# Nanobody design against the putative toxin RelE1

The nanobody covers a patch of RelE1, a putative toxin from Euryarchaeota, where strands bearing hydrophobic and charged side chains meet a short acidic helix and an acidic loop. All structures and binding outcomes here are computational predictions, and none has been measured.

Target sequence: MKFNVEIHKRVLKDLKDLPPSNLKKFKELIETLKTNPIPKEKFDIKRLKGSDEVYRVRIGKFRVQYVVLWDDRIIIIRKISRREGAYKNP

Starting nanobody: EVQLLESGGGLVQAGDSLRLSCAASGRTSSIFRMGWFRQAPGKEREFVAAIRLDNGRTYYADSVKGRFTISRDNAKNTVYLQMNSLKPEDTAIYYCAAATRLTAGRVSNPGSYAYWGQGTQVTVSS

Folding the sequences together gives this model.
């Protein structure tokens, strides 16, 4: 079973800020999601909103949020954020 | 933003047909999927039908398959719900809904839809 993984354009912009090791892990996530929409064995994943549609993955100091469009076999990487407190202005 | 306007509801007898329309206005280019939900008194809002605006793929609840047909007119930013062989159980307020790619999830989940119309009443008498 295959999924089409799309990256929202604002996330593409944010990818430029990731350290190389985090970017490598992110690319691994993208490839894995194509065949496994919830790869718990390889990634630190939290389900959001109490549903099977929205997930958050920790990659280093960053959190990657994606949504699964189950009926369409589409996954959209919609947000990258820093963990709370990291590199925020005091 | 997106505004949705339903029309075509009414009172009919069992076995009759009705056609609902939903016209979208505003930032319609952001819409990925449009559909219909319905809510009968004392019940939760339930999925009826949806159509993807990019490729025309359709989705139906099991209870309406073979009787209802959803279609689109992209030039008018309008979707239609043709309801044939109506039953008293189809009595409800019918709501038009629109989803963007960022809000989308399962087609049957109301939470996947960012925009909603005010609804149109359909009443089917015995």
């Amino acid at each position: 079973m295959k999924f089409n993984v799309e990256i929202h354009k604002r996330v593409l912009k944010d990818l430029k800020d990731l350290p190389p090791s985090n970017l490598k892990k992110f690319k691994e996530l993208i490839e894995t999601l194509k065949t496994n929409p919830i790869p718990k064995e390889k990634f630190d994943i939290k389900r959001l909103k109490g549903s099977d549609e929205v997930y958050r993955v920790r990659i280093g100091k960053f959190r990657v949020q994606y949504v699964v469009l189950w009926d369409d076999r589409i996954i959209i990487i919609r947000k990258i954020s820093r963990r709370e407190g990291a590199y925020k202005n005091p | 933003e997106v505004q949705l306007l339903e029309s075509g509801g009414g009172l009919v007898q069992a076995g009759d047909s009705l056609r609902l329309s939903c016209a979208a206005s505003g930032r319609t280019s952001s819409i990925f999927r449009m559909g219909w939900f319905r809510q009968a008194p004392g019940k939760e809002r339930e999925f009826v039908a949806a159509i993807r605006l990019d490729n025309g793929r359709t989705y139906y609840a099991d209870s309406v398959k073979g009787r209802f047909t959803i279609s689109r007119d992209n030039a008018k930013n309008t979707v239609y719900l043709q309801m044939n062989s109506l039953k008293p159980e189809d009595t409800a307020i019918y709501y038009c809904a629109a989803a963007t790619r960022l809000t989308a999830g399962r087609v049957s989940n109301p939470g996947s839809y960012a925009y909603w119309g005010q609804g149109t009443q359909v009443t089917v008498s015995s």

Numbering is sequential along each chain, with no antibody scheme. Every mutation is in the nanobody, and each design is compared with the parent sequence, the best so far.

## CDR3 across the strands and acidic loop

The first design changes L to Y at position 102 and V to I at position 107. L102 packs against target H8 and R78, V107 against target D71, and their backbones hydrogen-bond to R78 and D71 respectively. The pair is predicted to be deleterious. No reliable pose emerges; either larger side chain might crowd those backbone bonds.

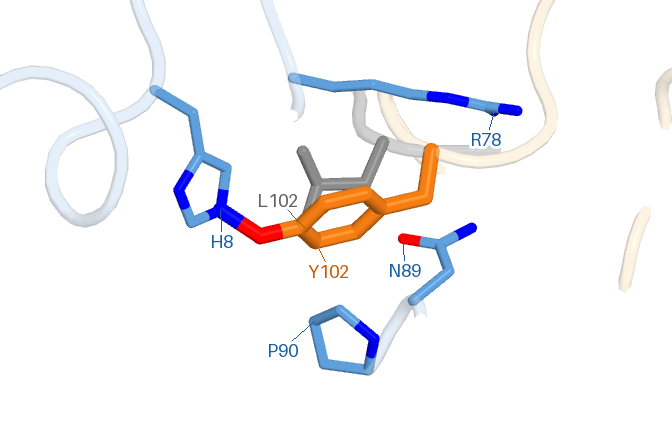
L to Y at position 102 near target H8 and R78, with the old side chain gray, the new one orange and target residues blue. Each close-up shows one of several predicted models, with close polar atoms joined by dashes; the text follows the consensus of the predictions, so the two can differ.

Next come G to N at position 105 and S to N at position 112. G105 grazes target E53, V68, L69 and D71, while S112 brushes E53. This design ranks lower. Its placement is uncertain, though position 105 may have little room for a side chain.

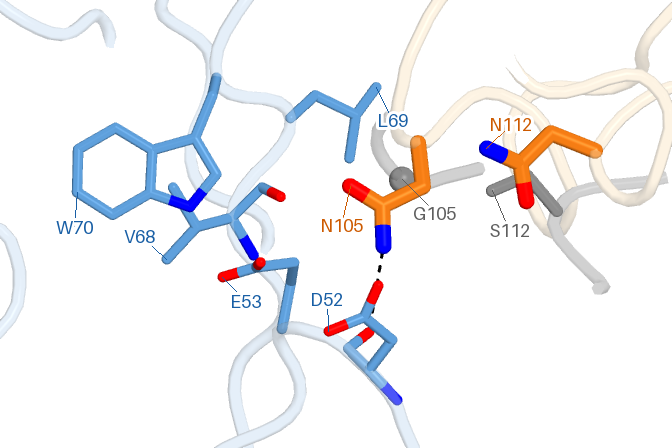
G to N at position 105 and S to N at position 112, with target D52, E53, V68, L69 and W70.

## The helix and neighboring strands

F to W at position 32 replaces a ring resting on target L69, and G to R at position 111 alters a residue with no stable contact. Together they are predicted to be beneficial, and both enter the parent sequence. W32 reaches target D72 as well as L69, while R111 skims G50. Either mutation could be responsible.

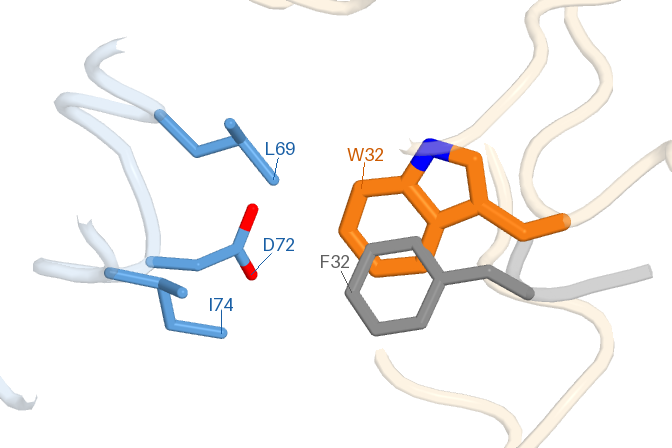
F to W at position 32, with target L69, D72 and I74.

R to W at position 57 replaces an arginine that forms a salt bridge with target D72 and hydrogen-bonds to the D71 backbone. The mutation is predicted to be harmful. Tryptophan only grazes D72, and a neutral ring probably suits this acidic helix poorly.

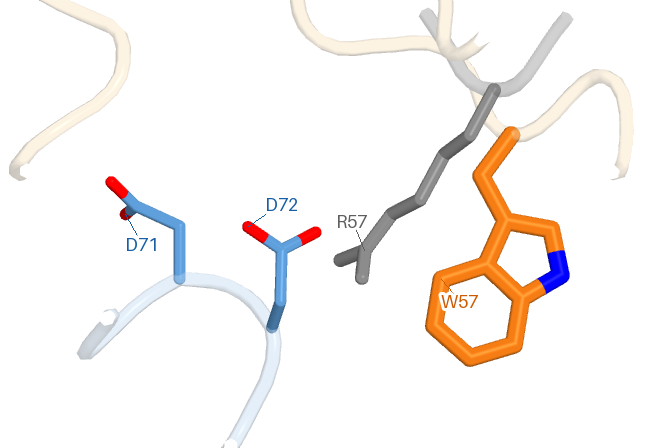
R to W at position 57, with target D71 and D72.

Another design combines R to P at position 101 with T to N at position 103. R101 pairs with target E6 and lies against I76; T103 lightly touches target R78. The design ranks far lower and yields no dependable pose. Proline cannot form the salt bridge, but the two mutations cannot be separated here.

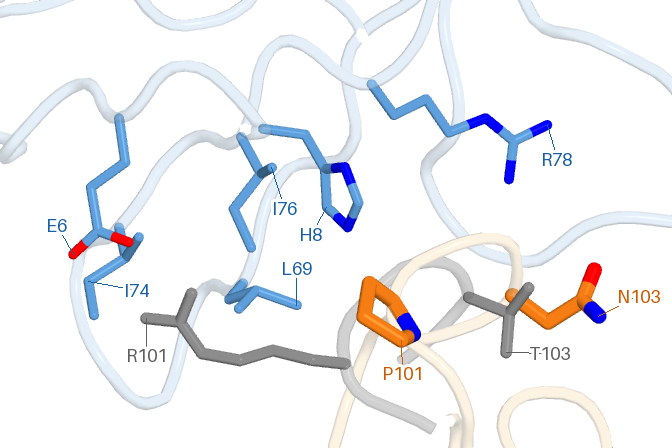
R to P at position 101 and T to N at position 103, with target E6, H8, I76 and R78.

W to F at position 32 comes with L to R at position 53 and T to N at position 103. W32 covers target L69 and D72, L53 has no lasting contact, and T103 brushes target R78. The combination is predicted to stabilize the complex and becomes the parent sequence. F32 retains L69, nanobody R53 stays clear, and N103 hydrogen-bonds to R78. That bond plausibly helps, although no design isolates it.

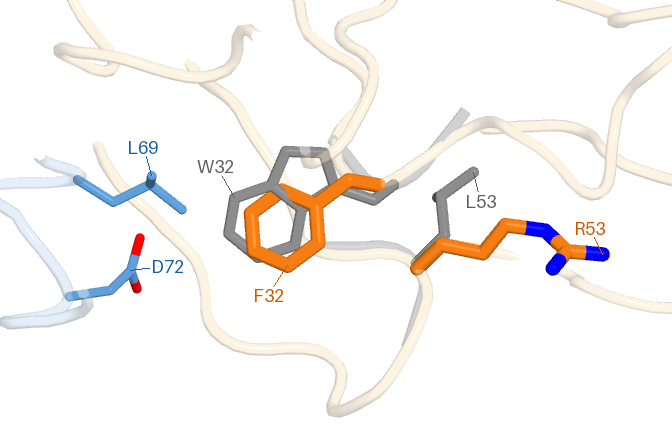
W to F at position 32 and L to R at position 53, with target L69 and D72.

The next mutations are F to L at position 32, Y to H at position 59 and R to N at position 101. The original residues pack on target L69, hydrogen-bond to D72 and engage E6 and I76, respectively. A strongly deleterious effect is predicted. With no trustworthy pose, the cause is unresolved, though shorter side chains might fall short of their partners.

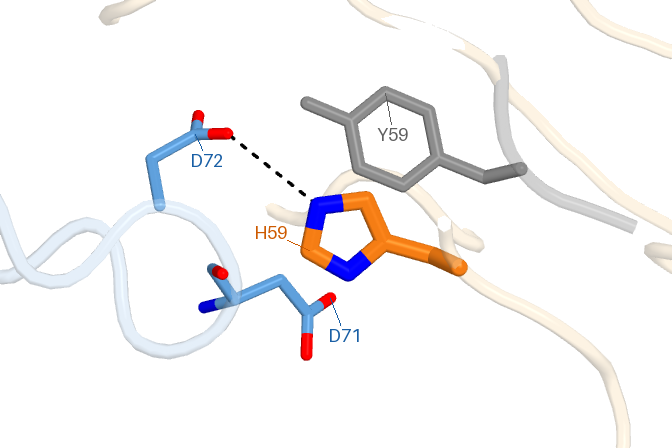
Y to H at position 59, with target D71 and D72.

A to V at position 104 enlarges a side chain sitting on target L69. This design ranks much lower. Valine still meets L69, and nanobody R33 gains a salt bridge with target D72, so the contacts do not explain the drop. A branched residue may distort a snug fit.

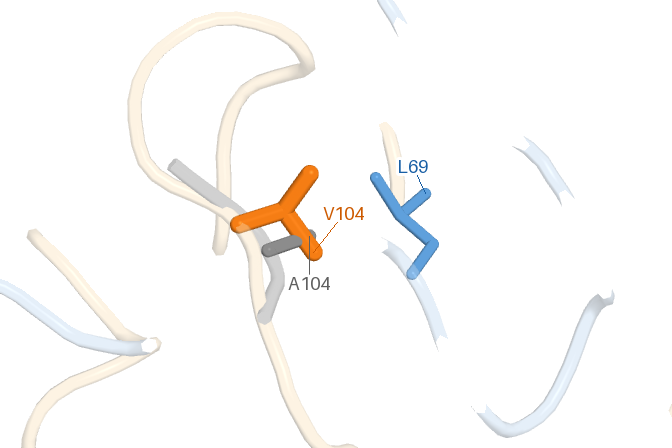
A to V at position 104, with target L69.

## The acidic patches and CDR3

S to G at position 112 removes a side chain that now packs against target D52. The prediction is that this destabilizes the complex. Glycine loses the contact and may loosen the loop, which a new salt bridge from nanobody R33 to target D72 apparently cannot offset.

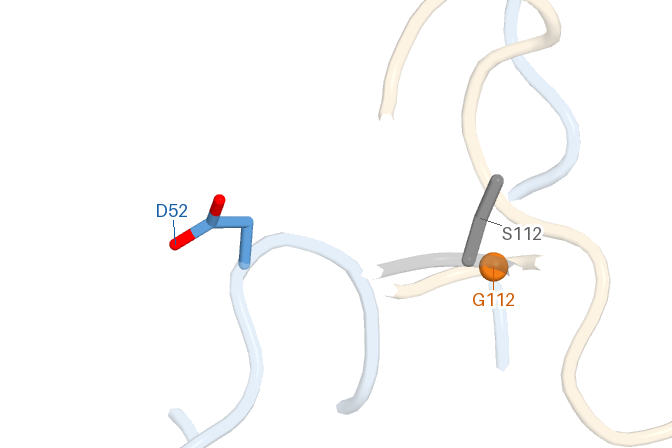
S to G at position 112, with target D52.

R to Q at position 57 exchanges the arginine that holds target D71 and D72 for a neutral polar residue. It ranks lower. Glutamine makes no persistent contact, although nanobody F32 and R33 pick up D72. Taken with the tryptophan result, this suggests that arginine's charge and reach matter.

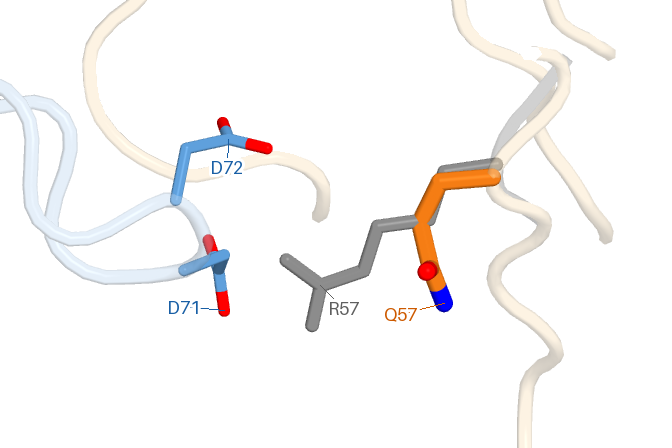
R to Q at position 57, with target D71 and D72.

One design joins R to P at position 101, A to V at position 104 and R to E at position 111. R101 engages target E6 and I76, A104 rests on L69, and R111 skims G50 and D52. The set is predicted to be very harmful. P101 packs on target H8 and I76 without the salt bridge, V104 keeps L69 and adds a backbone bond to R78, and E111 makes no stable contact. Nanobody N103 loses R78, while R106 shifts its backbone bond from target D52 to E53 and leaves W70. CDR3 appears to settle differently.

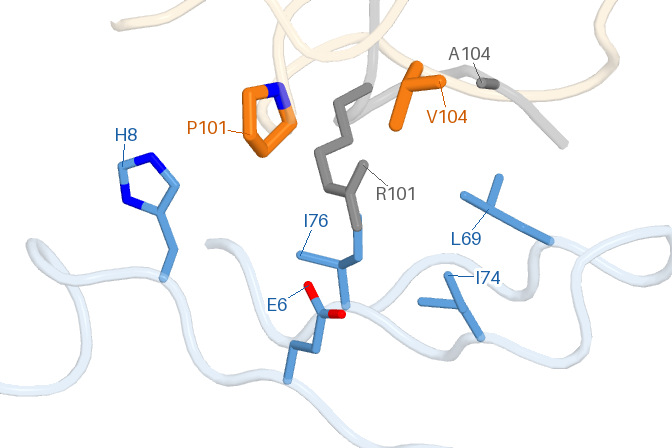
R to P at position 101 and A to V at position 104, with target E6, H8, L69 and I76.

R to L at position 111 changes a residue in slight contact with target G50 and D52. The design ranks higher and becomes the parent sequence. Leucine only brushes target G50, S51 and D52, so contacts say little about why. Positive charge seems unnecessary here despite the nearby acid.

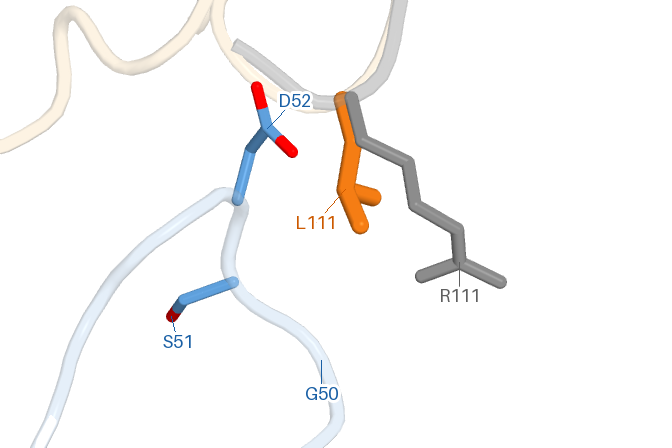
R to L at position 111, with target G50, S51 and D52.

T to E at position 100 alters a residue with no regular target contact. It is predicted to be helpful and is carried forward. Glutamate also stays off the target, so any benefit is presumably indirect, perhaps through the shape of CDR3.

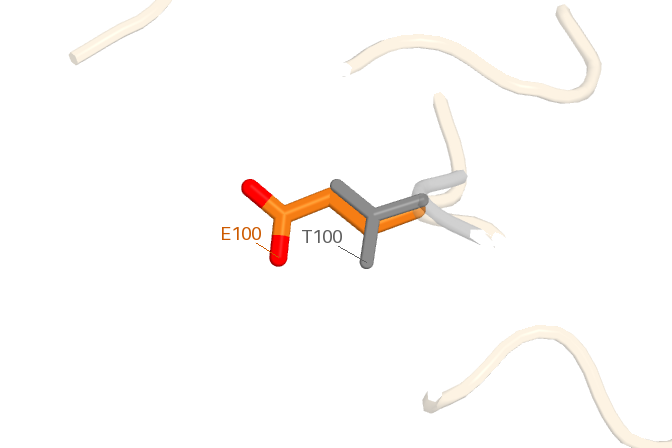
T to E at position 100, with no target residue close enough to draw.

N to S at position 103 is paired with L to Y at position 111. N103 hydrogen-bonds to target R78, and L111 grazes G50 and D52. The design ranks far below its parent. S103 merely brushes target V67 and R78, and Y111 skims D52. The lost bond may contribute, but so may tyrosine's bulk.

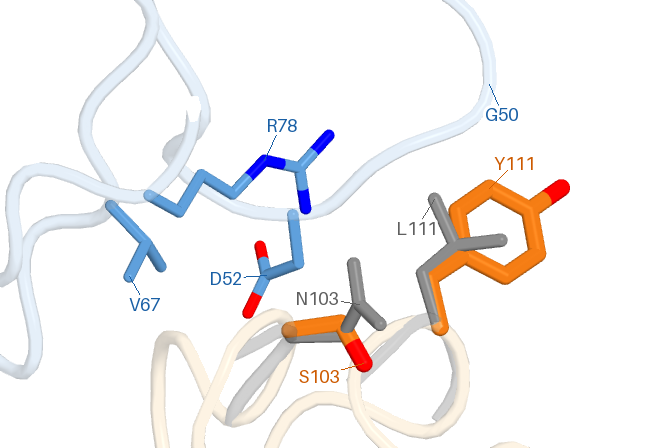
N to S at position 103 and L to Y at position 111, with target G50, D52, V67 and R78.

F to L at position 32 returns alongside G to Q at position 105 and N to S at position 109. F32 packs on target L69, G105 lies lightly against D52, E53 and V67 through D71, and N109 packs on and hydrogen-bonds to D52. Marked destabilization of the complex is predicted. Q105 packs on target D52, E53 and V67 and bonds to the D52 and W70 backbones, but L32 only grazes L69 and D72, and S109 disengages. Nanobody R33 gains the D72 salt bridge as R57 loses it, Y59 leaves D71, and R106 loses its backbone bond to D52. Glutamine's new contacts may come at the expense of established ones.

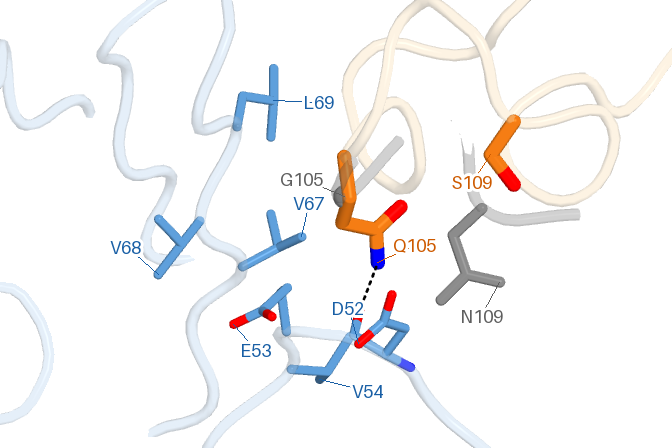
G to Q at position 105 and N to S at position 109, with target D52, E53, V67 and L69.

R to P at position 101, this time alone, replaces the partner of target E6 and I76. It is predicted to be highly deleterious, and no credible pose is found. Proline thus suffices for a large drop, probably by removing the salt bridge, constraining the backbone, or both.

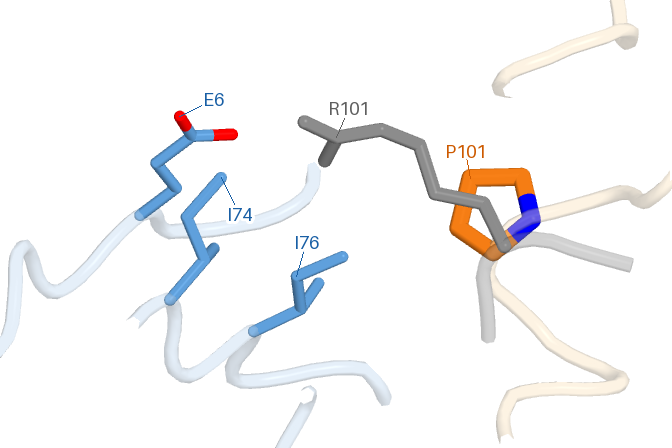
R to P at position 101, with target E6, I74 and I76.

## The whole interface

The best design carries L to R at position 53, T to E at position 100, T to N at position 103 and G to L at position 111. It ranks far higher than the starting nanobody, and its predicted interface is confident.

Best design: EVQLLESGGGLVQAGDSLRLSCAASGRTSSIFRMGWFRQAPGKEREFVAAIRRDNGRTYYADSVKGRFTISRDNAKNTVYLQMNSLKPEDTAIYYCAAAERLNAGRVSNPLSYAYWGQGTQVTVSS

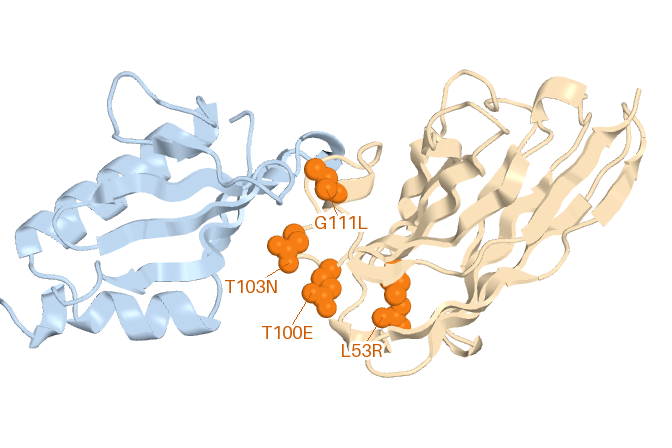
The whole complex, with the target pale blue, the nanobody pale orange and side chains that differ from the start as orange spheres.

The predictions favor arginine at nanobody position 57 for target D71 and D72, and at position 101 for target E6 and I76. Target L69 appears to suit an aromatic ring at position 32 and a small alanine at 104. Target R78 is met by the hydrogen-bonding N103 and the backbone of L102.

Nanobody R52, Y59 and V107 also hold the acidic helix, while R106, N109 and S112 cover the acidic loop, though of these only S112 is tested alone. Away from the main contacts, glutamate at 100 and leucine at 111 are favored for unclear reasons.

The predictions argue against proline at 101, valine at 104, glycine at 112 and neutral replacements at 57. Enlarging G105, L102 or V107 also looks risky, although that evidence comes only from combined mutations.